The target is a PqqD family protein from Eubacteriales, possibly a single domain of it.

Target sequence: MNLEKIPQSKTLNWQVKGGYVLINALSGKLMMNETSSLIWRKIDGSLSIQEIIEEIFQEYKKDNTIKYIEEIVCEAIQDFIDKGLLILKEEDDLDGWLQYE

Starting minibinder sequence: SKSSSSSKLVFTIRISERLADRFMRLIEEYAGDDVELEPYQDGDNAIIRLENLNPDNSEDYMIELIISALSEVRKGLPLGSDDVKVIKIQVN

Co-folded model of the target and the binder:
């Protein structure tokens, strides 16, 4: 998984109940576990995977290594992709100014 | 109506096999005959179909009941413990 990629959720319609994220998906509501919910809440279309890892590590570094945080974040993001909940977009590219005619 | 079934709520819960028995026992304790549980083993995971049998139970009530059971079986587990991946909620 390329950590420079920027995850983008396919929906902004979600809520938190008892530490769990509920998302309105096309086939009904989905509820995530607490760890996945923590990671999901960092996905705002602006942070790269590496930046998400660093933010979570700063909060949990007392009891966790950065390598472990990387593993759980990458596993969660891959699971979200496999379930169709998000995509990975390229970091900034030149399309905006290269599309001048 | 095209799906005329009256308000049966079905929850599909993917949970680690090691936690599945405790989770189901809590659900049975909380809800008794209001629910039907159908576990299916898929490797190291259980896939549990939880059907609400009481039409008076709301979706929110059932979600809170499931959250209570999940919170209890996860008590004391560290960050990144992989016990539940995704819970799908469907009206049948």
């Amino acid at each position: 998984m390329n950590l420079e990629k920027i995850p983008q959720s396919k929906t902004l319609n979600w809520q938190v109940k008892g530490g769990y994220v509920l998302i309105n998906a096309l086939s009904g509501k989905l509820m995530m576990n607490e760890t996945s919910s923590l990671i999901w809440r960092k996905i705002d279309g602006s942070l790269s995977i590496q930046e998400i890892i660093e933010e979570i590590f700063q909060e949990y570094k007392k009891d966790n290594t950065i390598k472990y945080i990387e593993e759980i974040v990458c596993e969660a993001i891959q699971d979200f992709i496999d379930k169709g909940l998000l995509i990975l977009k390229e970091e900034d590219d030149l399309d905006g100014w290269l599309q001048y005619e | 109506s095209k799906s005329s079934s009256s308000s049966k709520l079905v929850f599909t819960i993917r949970i680690s096999e090691r936690l599945a028995d405790r989770f189901m026992r809590l659900i049975e304790e909380y809800a008794g005959d209001d629910v039907e549980l159908e576990p299916y083993q898929d490797g190291d995971n259980a896939i549990i179909r939880l059907e609400n049998l009481n039409p008076d139970n709301s979706e929110d009530y059932m979600i809170e009941l499931i959250i209570s059971a999940l919170s209890e079986v996860r008590k004391g587990l560290p960050l990144g413990s992989d016990d539940v991946k995704v819970i799908k909620i469907q009206v049948n």

All structures and binding effects described here are computed, and none has been measured.

The first design mutates binder Glu59 to Thr, Ile63 to Met and Ile87 to Val, and its predicted binding is weaker than that of the starting sequence. In helix 2, the short, neutral Thr59 loses the glutamate's salt bridge to target Lys29, and Met63 lies against target Met31 instead of Leu22. Val87, in strand 4, keeps both the backbone hydrogen bond and the packing with Met31. The helix changes look the likelier cost, and the starting sequence remains the parent.

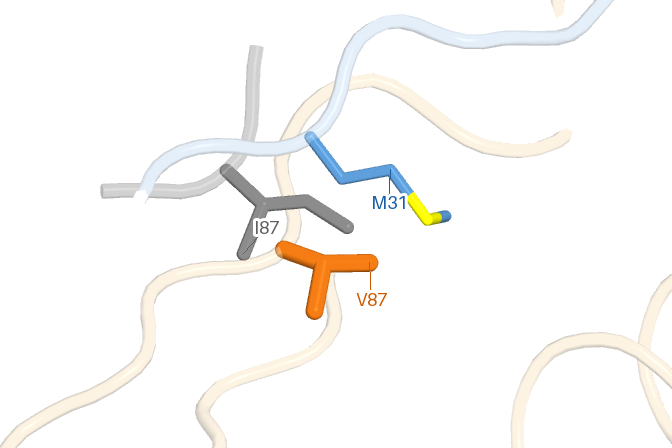
Binder Ile87 to Val beside target Met31, with the old side chain gray, the new one orange and target residues blue. Throughout, dashed lines are the polar contacts of just the one model drawn; the text counts only contacts that most of the models share.

Mutating binder Ile67 to Met, Leu70 to Met and Ile89 to Lys ranks far lower, with no reliable placement on the target. In the parent, Ile67 rests on target Lys17, Tyr20 and Met31, Leu70 on Tyr20, and Ile89 on Lys29. Flexible methionines may fit less snugly, and Lys89 could repel Lys29, but these effects cannot be separated.

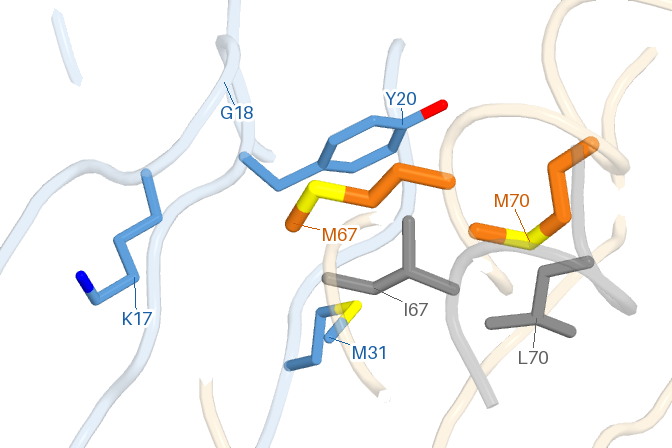
Binder Ile67 to Met and Leu70 to Met, with target Lys17, Tyr20 and Met31.

With binder Glu64 to Asp, Leu79 to Ile and Ile89 to Trp, predicted binding is stronger. Glu64 has no lasting contact, whereas Asp64 forms a salt bridge from helix 2 to target Lys17. Loop residue Ile79 trades target Thr35 for the more hydrophobic Leu38, keeping the packing on Tyr60 and Ile72 and the backbone hydrogen bond to Tyr68. In strand 4, Trp89 retains the backbone pairing with target Lys29 and extends its packing to Leu30 and Met31. Binder Gln90 also gains a hydrogen bond to the backbone of target Ser27. Any of these could contribute, and all three mutations pass into the new parent.

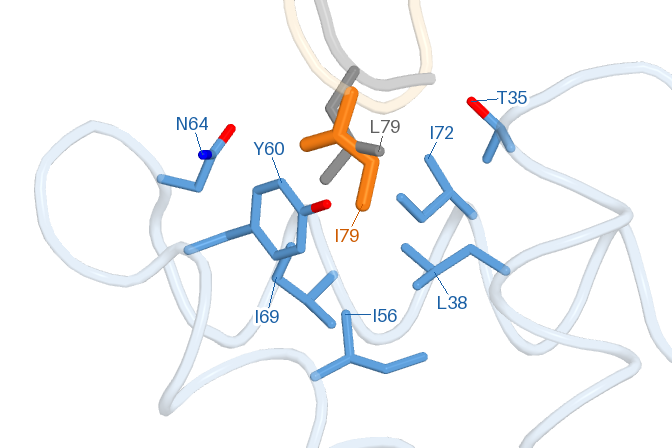
Binder Leu79 to Ile among target Thr35, Leu38, Tyr60 and Ile72.

Binder Arg74 to Met, alone in helix 2, is predicted to be advantageous. The arginine packs against target Glu34 and forms a salt bridge with it, while the methionine only grazes it. The contacts do not explain the gain, although an exposed salt bridge can be worth little once both charges have shed water. Met74 is carried forward.

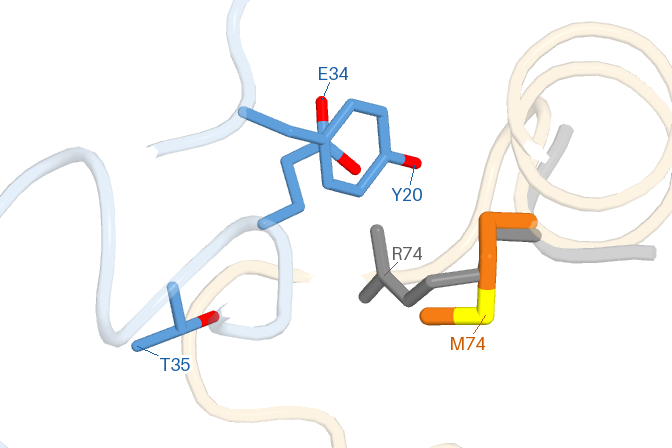
Binder Arg74 to Met near target Tyr20, Glu34 and Thr35.

The combination of binder Asp64 to Gln, Ile67 to Asp and Ile79 to Leu is predicted to bind much worse, and its position on the target is uncertain. Neutral Gln64 cannot make the salt bridge to target Lys17, and Asp67 puts a charge where isoleucine covers target Tyr20 and Met31. Both seem likelier causes than Leu79, which the starting design accommodates.

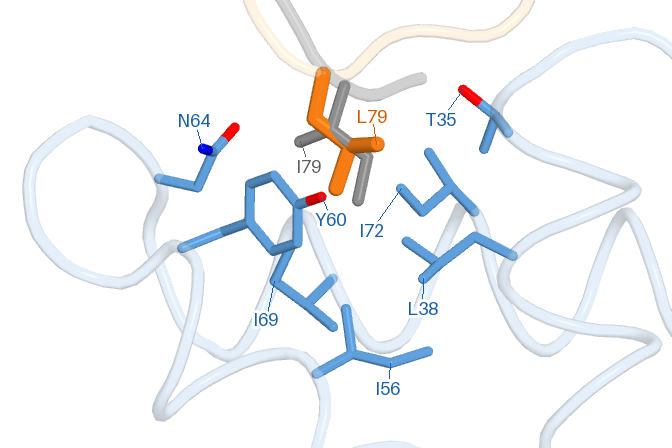
Binder Ile79 to Leu, with target Thr35, Leu38, Tyr60 and Ile72.

Changing only binder Ile63 to Trp ranks lower than the parent. The large ring keeps the contacts with target Lys17 and Leu22 and reaches Lys29 and Met31 as well. Its neighbors shift, however: binder Glu59 stops packing on Lys29, Ile67 leaves Met31, and Leu70 moves from target Tyr20 to Met31. New contacts from binder Asp82 and Lys85 apparently do not offset the disturbed fit of helix 2.

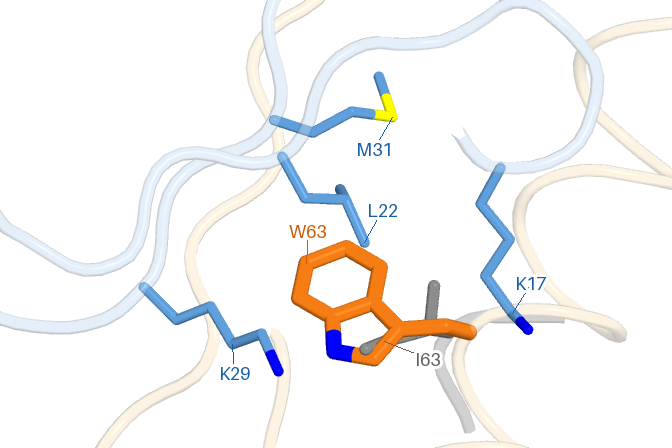
Binder Ile63 to Trp among target Lys17, Leu22, Lys29 and Met31.

Binder Ile63 to Ala, Asp64 to Trp and Ile67 to Tyr together make predicted binding far weaker, leaving no dependable model of the complex. Alanine has little reach toward target Leu22, tryptophan offers no charge to Lys17, and tyrosine may crowd the space beside Tyr20 and Met31. Much of the binding face of helix 2 is remade at once.

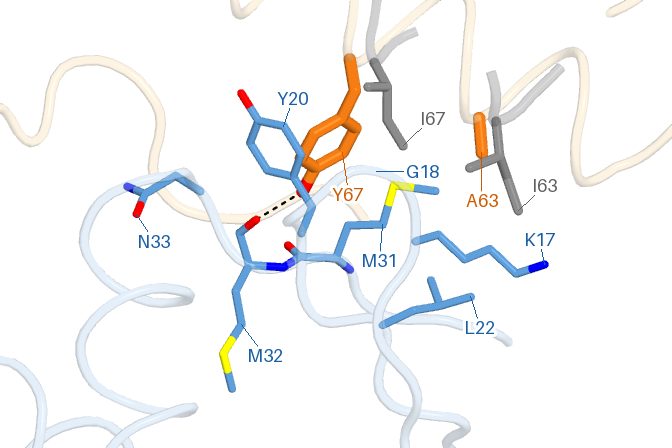
Binder Ile67 to Tyr and Ile63 to Ala, with target Lys17, Tyr20, Leu22 and Met31.

The single loop mutation of binder Val84 to Ala is predicted to be damaging. Valine packs against target Asn33 and hydrogen bonds to it through the backbone; alanine maintains neither contact, and binder Ile63 also slips off target Lys17. Since alanine has the same backbone atoms, the valine side chain probably helps hold the loop where that bond can form.

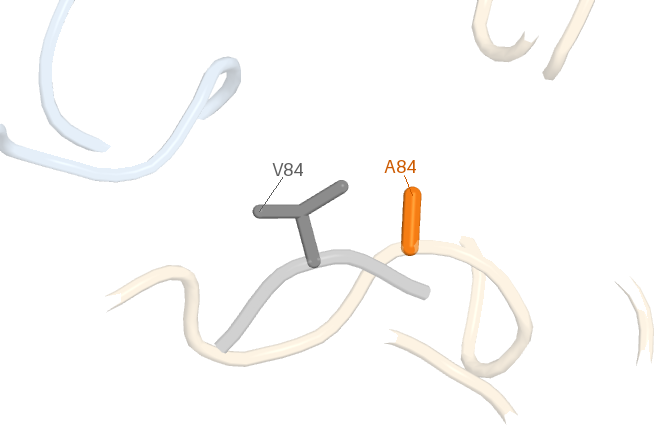
Binder Val84 to Ala, with the old binder overlaid on the new pose and no target residue near enough to draw.

A design carrying binder Asp64 to Glu, Ile67 to Leu and Ile79 to Thr ranks far lower and cannot be placed with confidence. Glu64 restores a residue that has no stable contact in the starting design, and Leu67 changes the branching against target Tyr20 and Met31. Thr79 brings a smaller, polar side chain to the hydrophobic cluster of target Leu38, Tyr60 and Ile72. Each is a plausible cost.

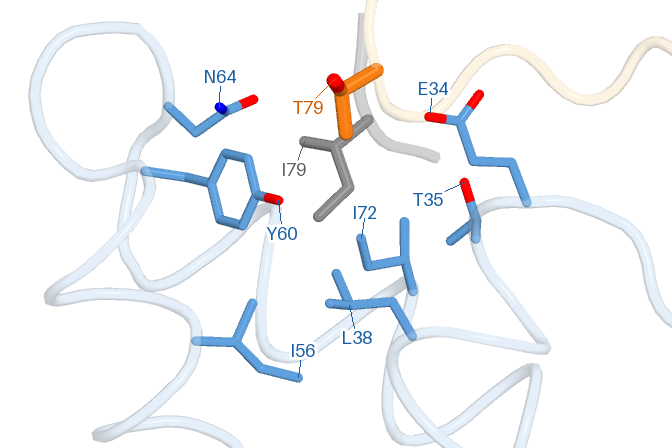
Binder Ile79 to Thr, with target Leu38, Tyr60 and Ile72.

Predicted binding is much weaker with binder Ile67 to Glu, Ile87 to Trp and Lys88 to Leu. Glu67 holds on to target Tyr20 but loses Lys17 and Met31. Trp87 gives up its backbone pairing and packing with Met31 and lies on target Leu30 and Lys83 instead, while position 88 is marginal before and after. Binder Trp89 also loses its backbone bond to target Lys29, suggesting that strand 4 has pulled away from the target strand.

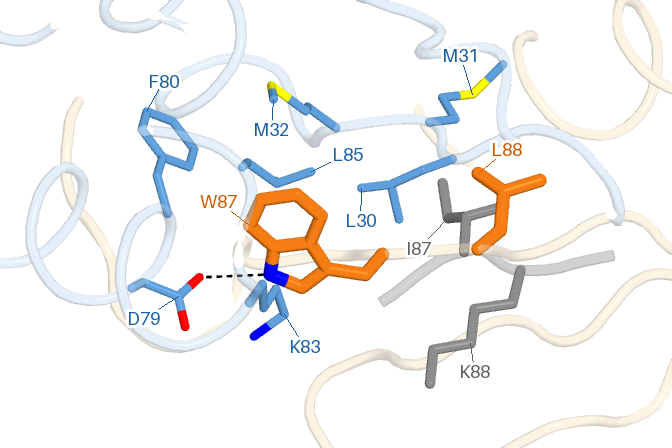
Binder Ile87 to Trp and Lys88 to Leu, with target Leu30, Met31 and Lys83.

On its own, binder Ile63 to Tyr is predicted to bind far worse. Tyrosine packs on target Lys17 and Leu22 just as isoleucine does, so the contacts leave the loss unexplained. An aromatic ring may suit this spot poorly, but size cannot be the whole reason, because the larger tryptophan costs less.

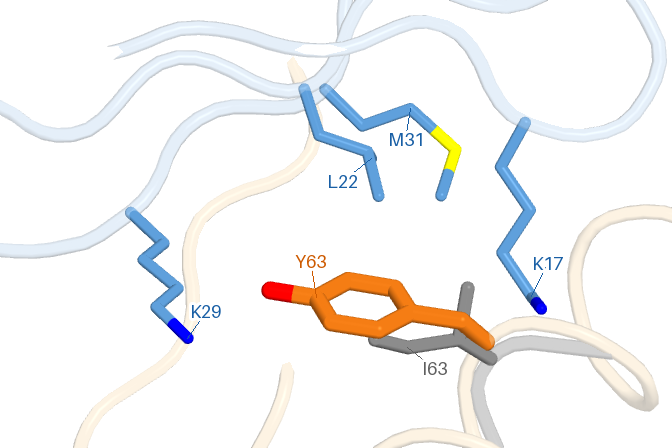
Binder Ile63 to Tyr beside target Lys17, Leu22, Lys29 and Met31.

Mutating binder Leu70 to Val, Gly80 to Gln and Val84 to Ser is predicted to be very damaging, and no trustworthy pose emerges. Val70 has less reach toward target Tyr20, and Ser84 replaces the nonpolar side chain that rests on target Asn33. Gly80 makes a backbone hydrogen bond to target Thr35 in the parent, which may require a loop shape that glycine adopts most easily.

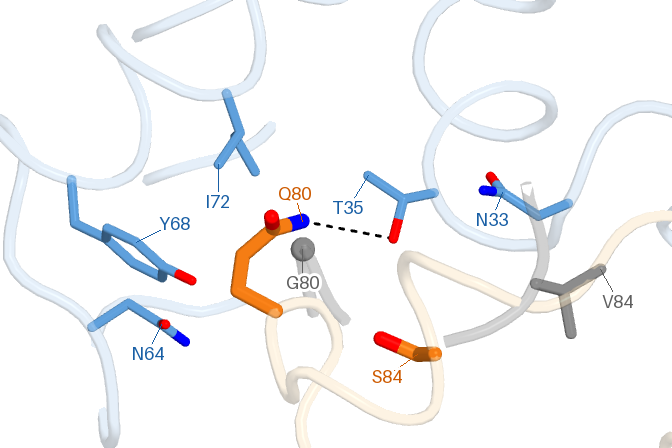
Binder Gly80 to Gln and Val84 to Ser, with target Asn33, Thr35 and Tyr68.

Binder Glu59 to Arg, Ile67 to Leu and Gly80 to Asn yield a design that ranks far lower, with its binding position unresolved. Arg59 turns the charge that pairs with target Lys29 into one that should repel it. Leu67 reshapes the packing on target Tyr20 and Met31, and Asn80 may strain the loop at target Thr35.

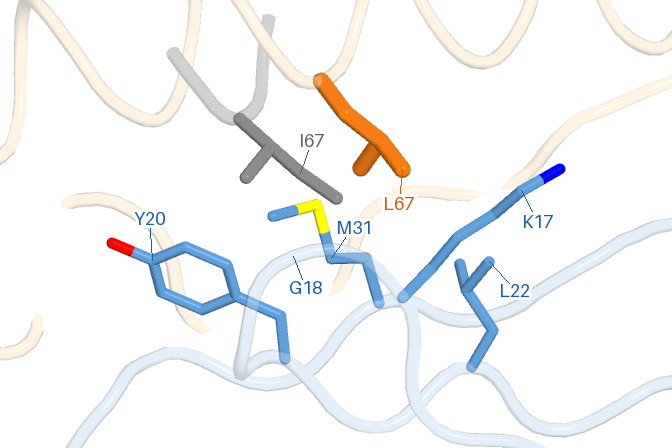
Binder Ile67 to Leu among target Lys17, Tyr20 and Met31.

With binder Ile67 to Pro, Ile79 to Leu and Lys88 to Ser, predicted binding is far weaker. Pro67 still meets target Lys17, Tyr20 and Met31, but proline lacks the backbone amide hydrogen that a helix uses, so it may distort helix 2; binder Ile63 does lose Lys17. Leu79 shifts from target Leu38 back to Thr35, and Ser88 drops the lysine's faint contact with target Lys29 and Leu30.

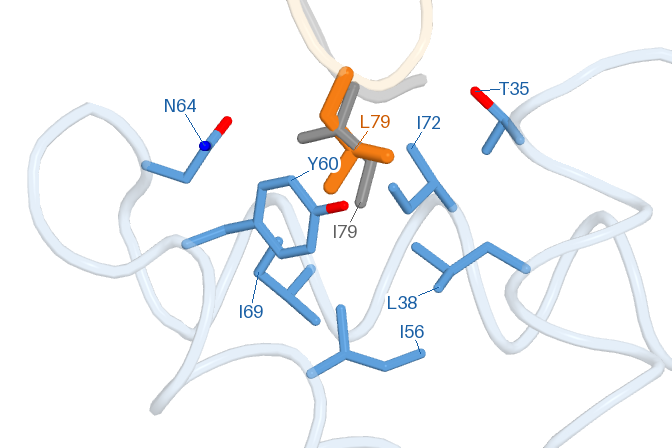
Binder Ile79 to Leu near target Thr35, Leu38, Tyr60 and Ile72.

The design with binder Glu28 to Arg, Leu77 to Val and Val86 to Ser ranks higher. These positions lie in helix 1, a loop and strand 4, respectively, and none is in sustained contact with the target in either the parent or the mutant. The gain has no visible explanation at the interface and may involve the binder's own fold. This design becomes the parent.

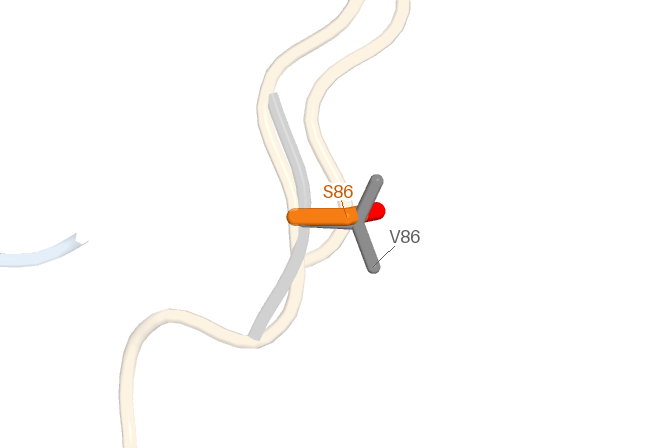
Binder Val86 to Ser, with no target residue near enough to draw.

Three helix 2 mutations, binder Ile63 to Leu, Ile66 to Val and Ile67 to Met, are predicted to bind much worse as a set. Leu63 only brushes target Lys17, Leu22 and Met31, Met67 keeps the isoleucine's partners, and position 66 stays out of contact. Binder Leu70 loses target Tyr20, and Gln90 loses its bond to target Ser27. Although binder Ser71 gains a hydrogen bond to Tyr20 and Trp89 reaches Leu22, the helix appears more loosely seated.

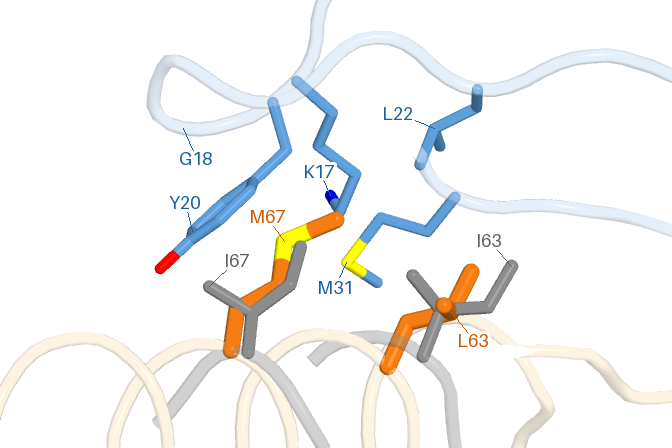
Binder Ile67 to Met and Ile63 to Leu, with target Lys17, Tyr20, Leu22 and Met31.

Binder Ala46 to Val, Ile67 to Val and Ser71 to Thr are predicted to be tolerated, ranking about level with the parent. Position 46, in strand 3, stays clear of the target, and Thr71 lightly touches target Gly18 as well as the Tyr20 that serine grazes. Val67 loses target Lys17 but keeps Tyr20 and Met31. Valine branches at the beta carbon like isoleucine, which may preserve the fit. The parent is retained.

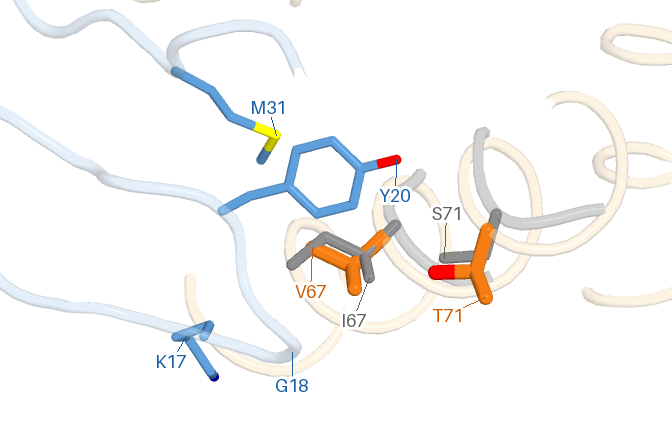
Binder Ile67 to Val and Ser71 to Thr, with target Lys17, Gly18, Tyr20 and Met31.

The best design overall carries Glu28 to Arg, Glu64 to Asp, Arg74 to Met, Leu77 to Val, Leu79 to Ile, Val86 to Ser and Ile89 to Trp. It ranks far higher than the starting binder, and its interface is predicted with confidence.

Final sequence: SKSSSSSKLVFTIRISERLADRFMRLIREYAGDDVELEPYQDGDNAIIRLENLNPDNSEDYMIDLIISALSEVMKGVPIGSDDVKSIKWQVN

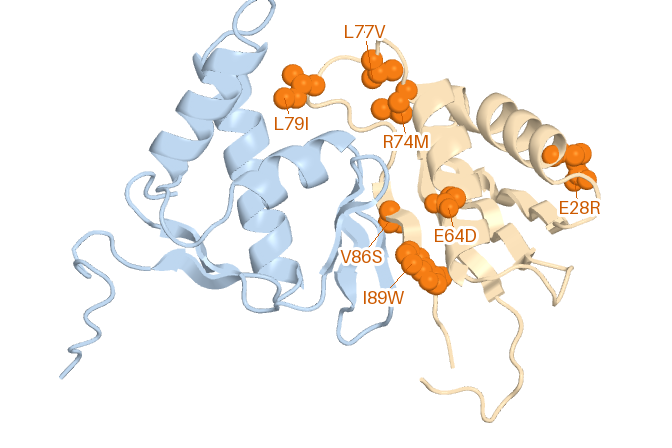
The final complex, with the target pale blue, the binder pale orange and side chains that differ from the start as orange spheres.

The predictions favor a binder that lays compact hydrophobic side chains from helix 2 over target Lys17, Tyr20, Leu22 and Met31: isoleucine at 63, isoleucine or valine at 67, and leucine at 70. Every other residue tried at 67 appears in a much lower-ranking design, though always alongside other mutations. Binder Glu59 and Asp64 supply acidic partners for target Lys29 and Lys17, while methionine is preferred at 74 over an arginine paired with target Glu34.

In the binder's loop, the favored pattern is Ile79 against target Leu38, Tyr60 and Ile72, Gly80 bonded to Thr35, and Val84 holding Asn33. Strand 4 pairs backbone to backbone with target Met31 and Lys29 through Ile87 and Trp89, followed by Gln90 bonded to target Ser27 and Val91 resting on Lys29. The clearest things to avoid, each tested alone, are tryptophan or tyrosine at 63 and alanine at 84. The combined mutations also argue against charge or proline at 67, positive charge facing target Lys29, a polar residue at 79, replacing Gly80, and bulk at 87 that could break the strand pairing.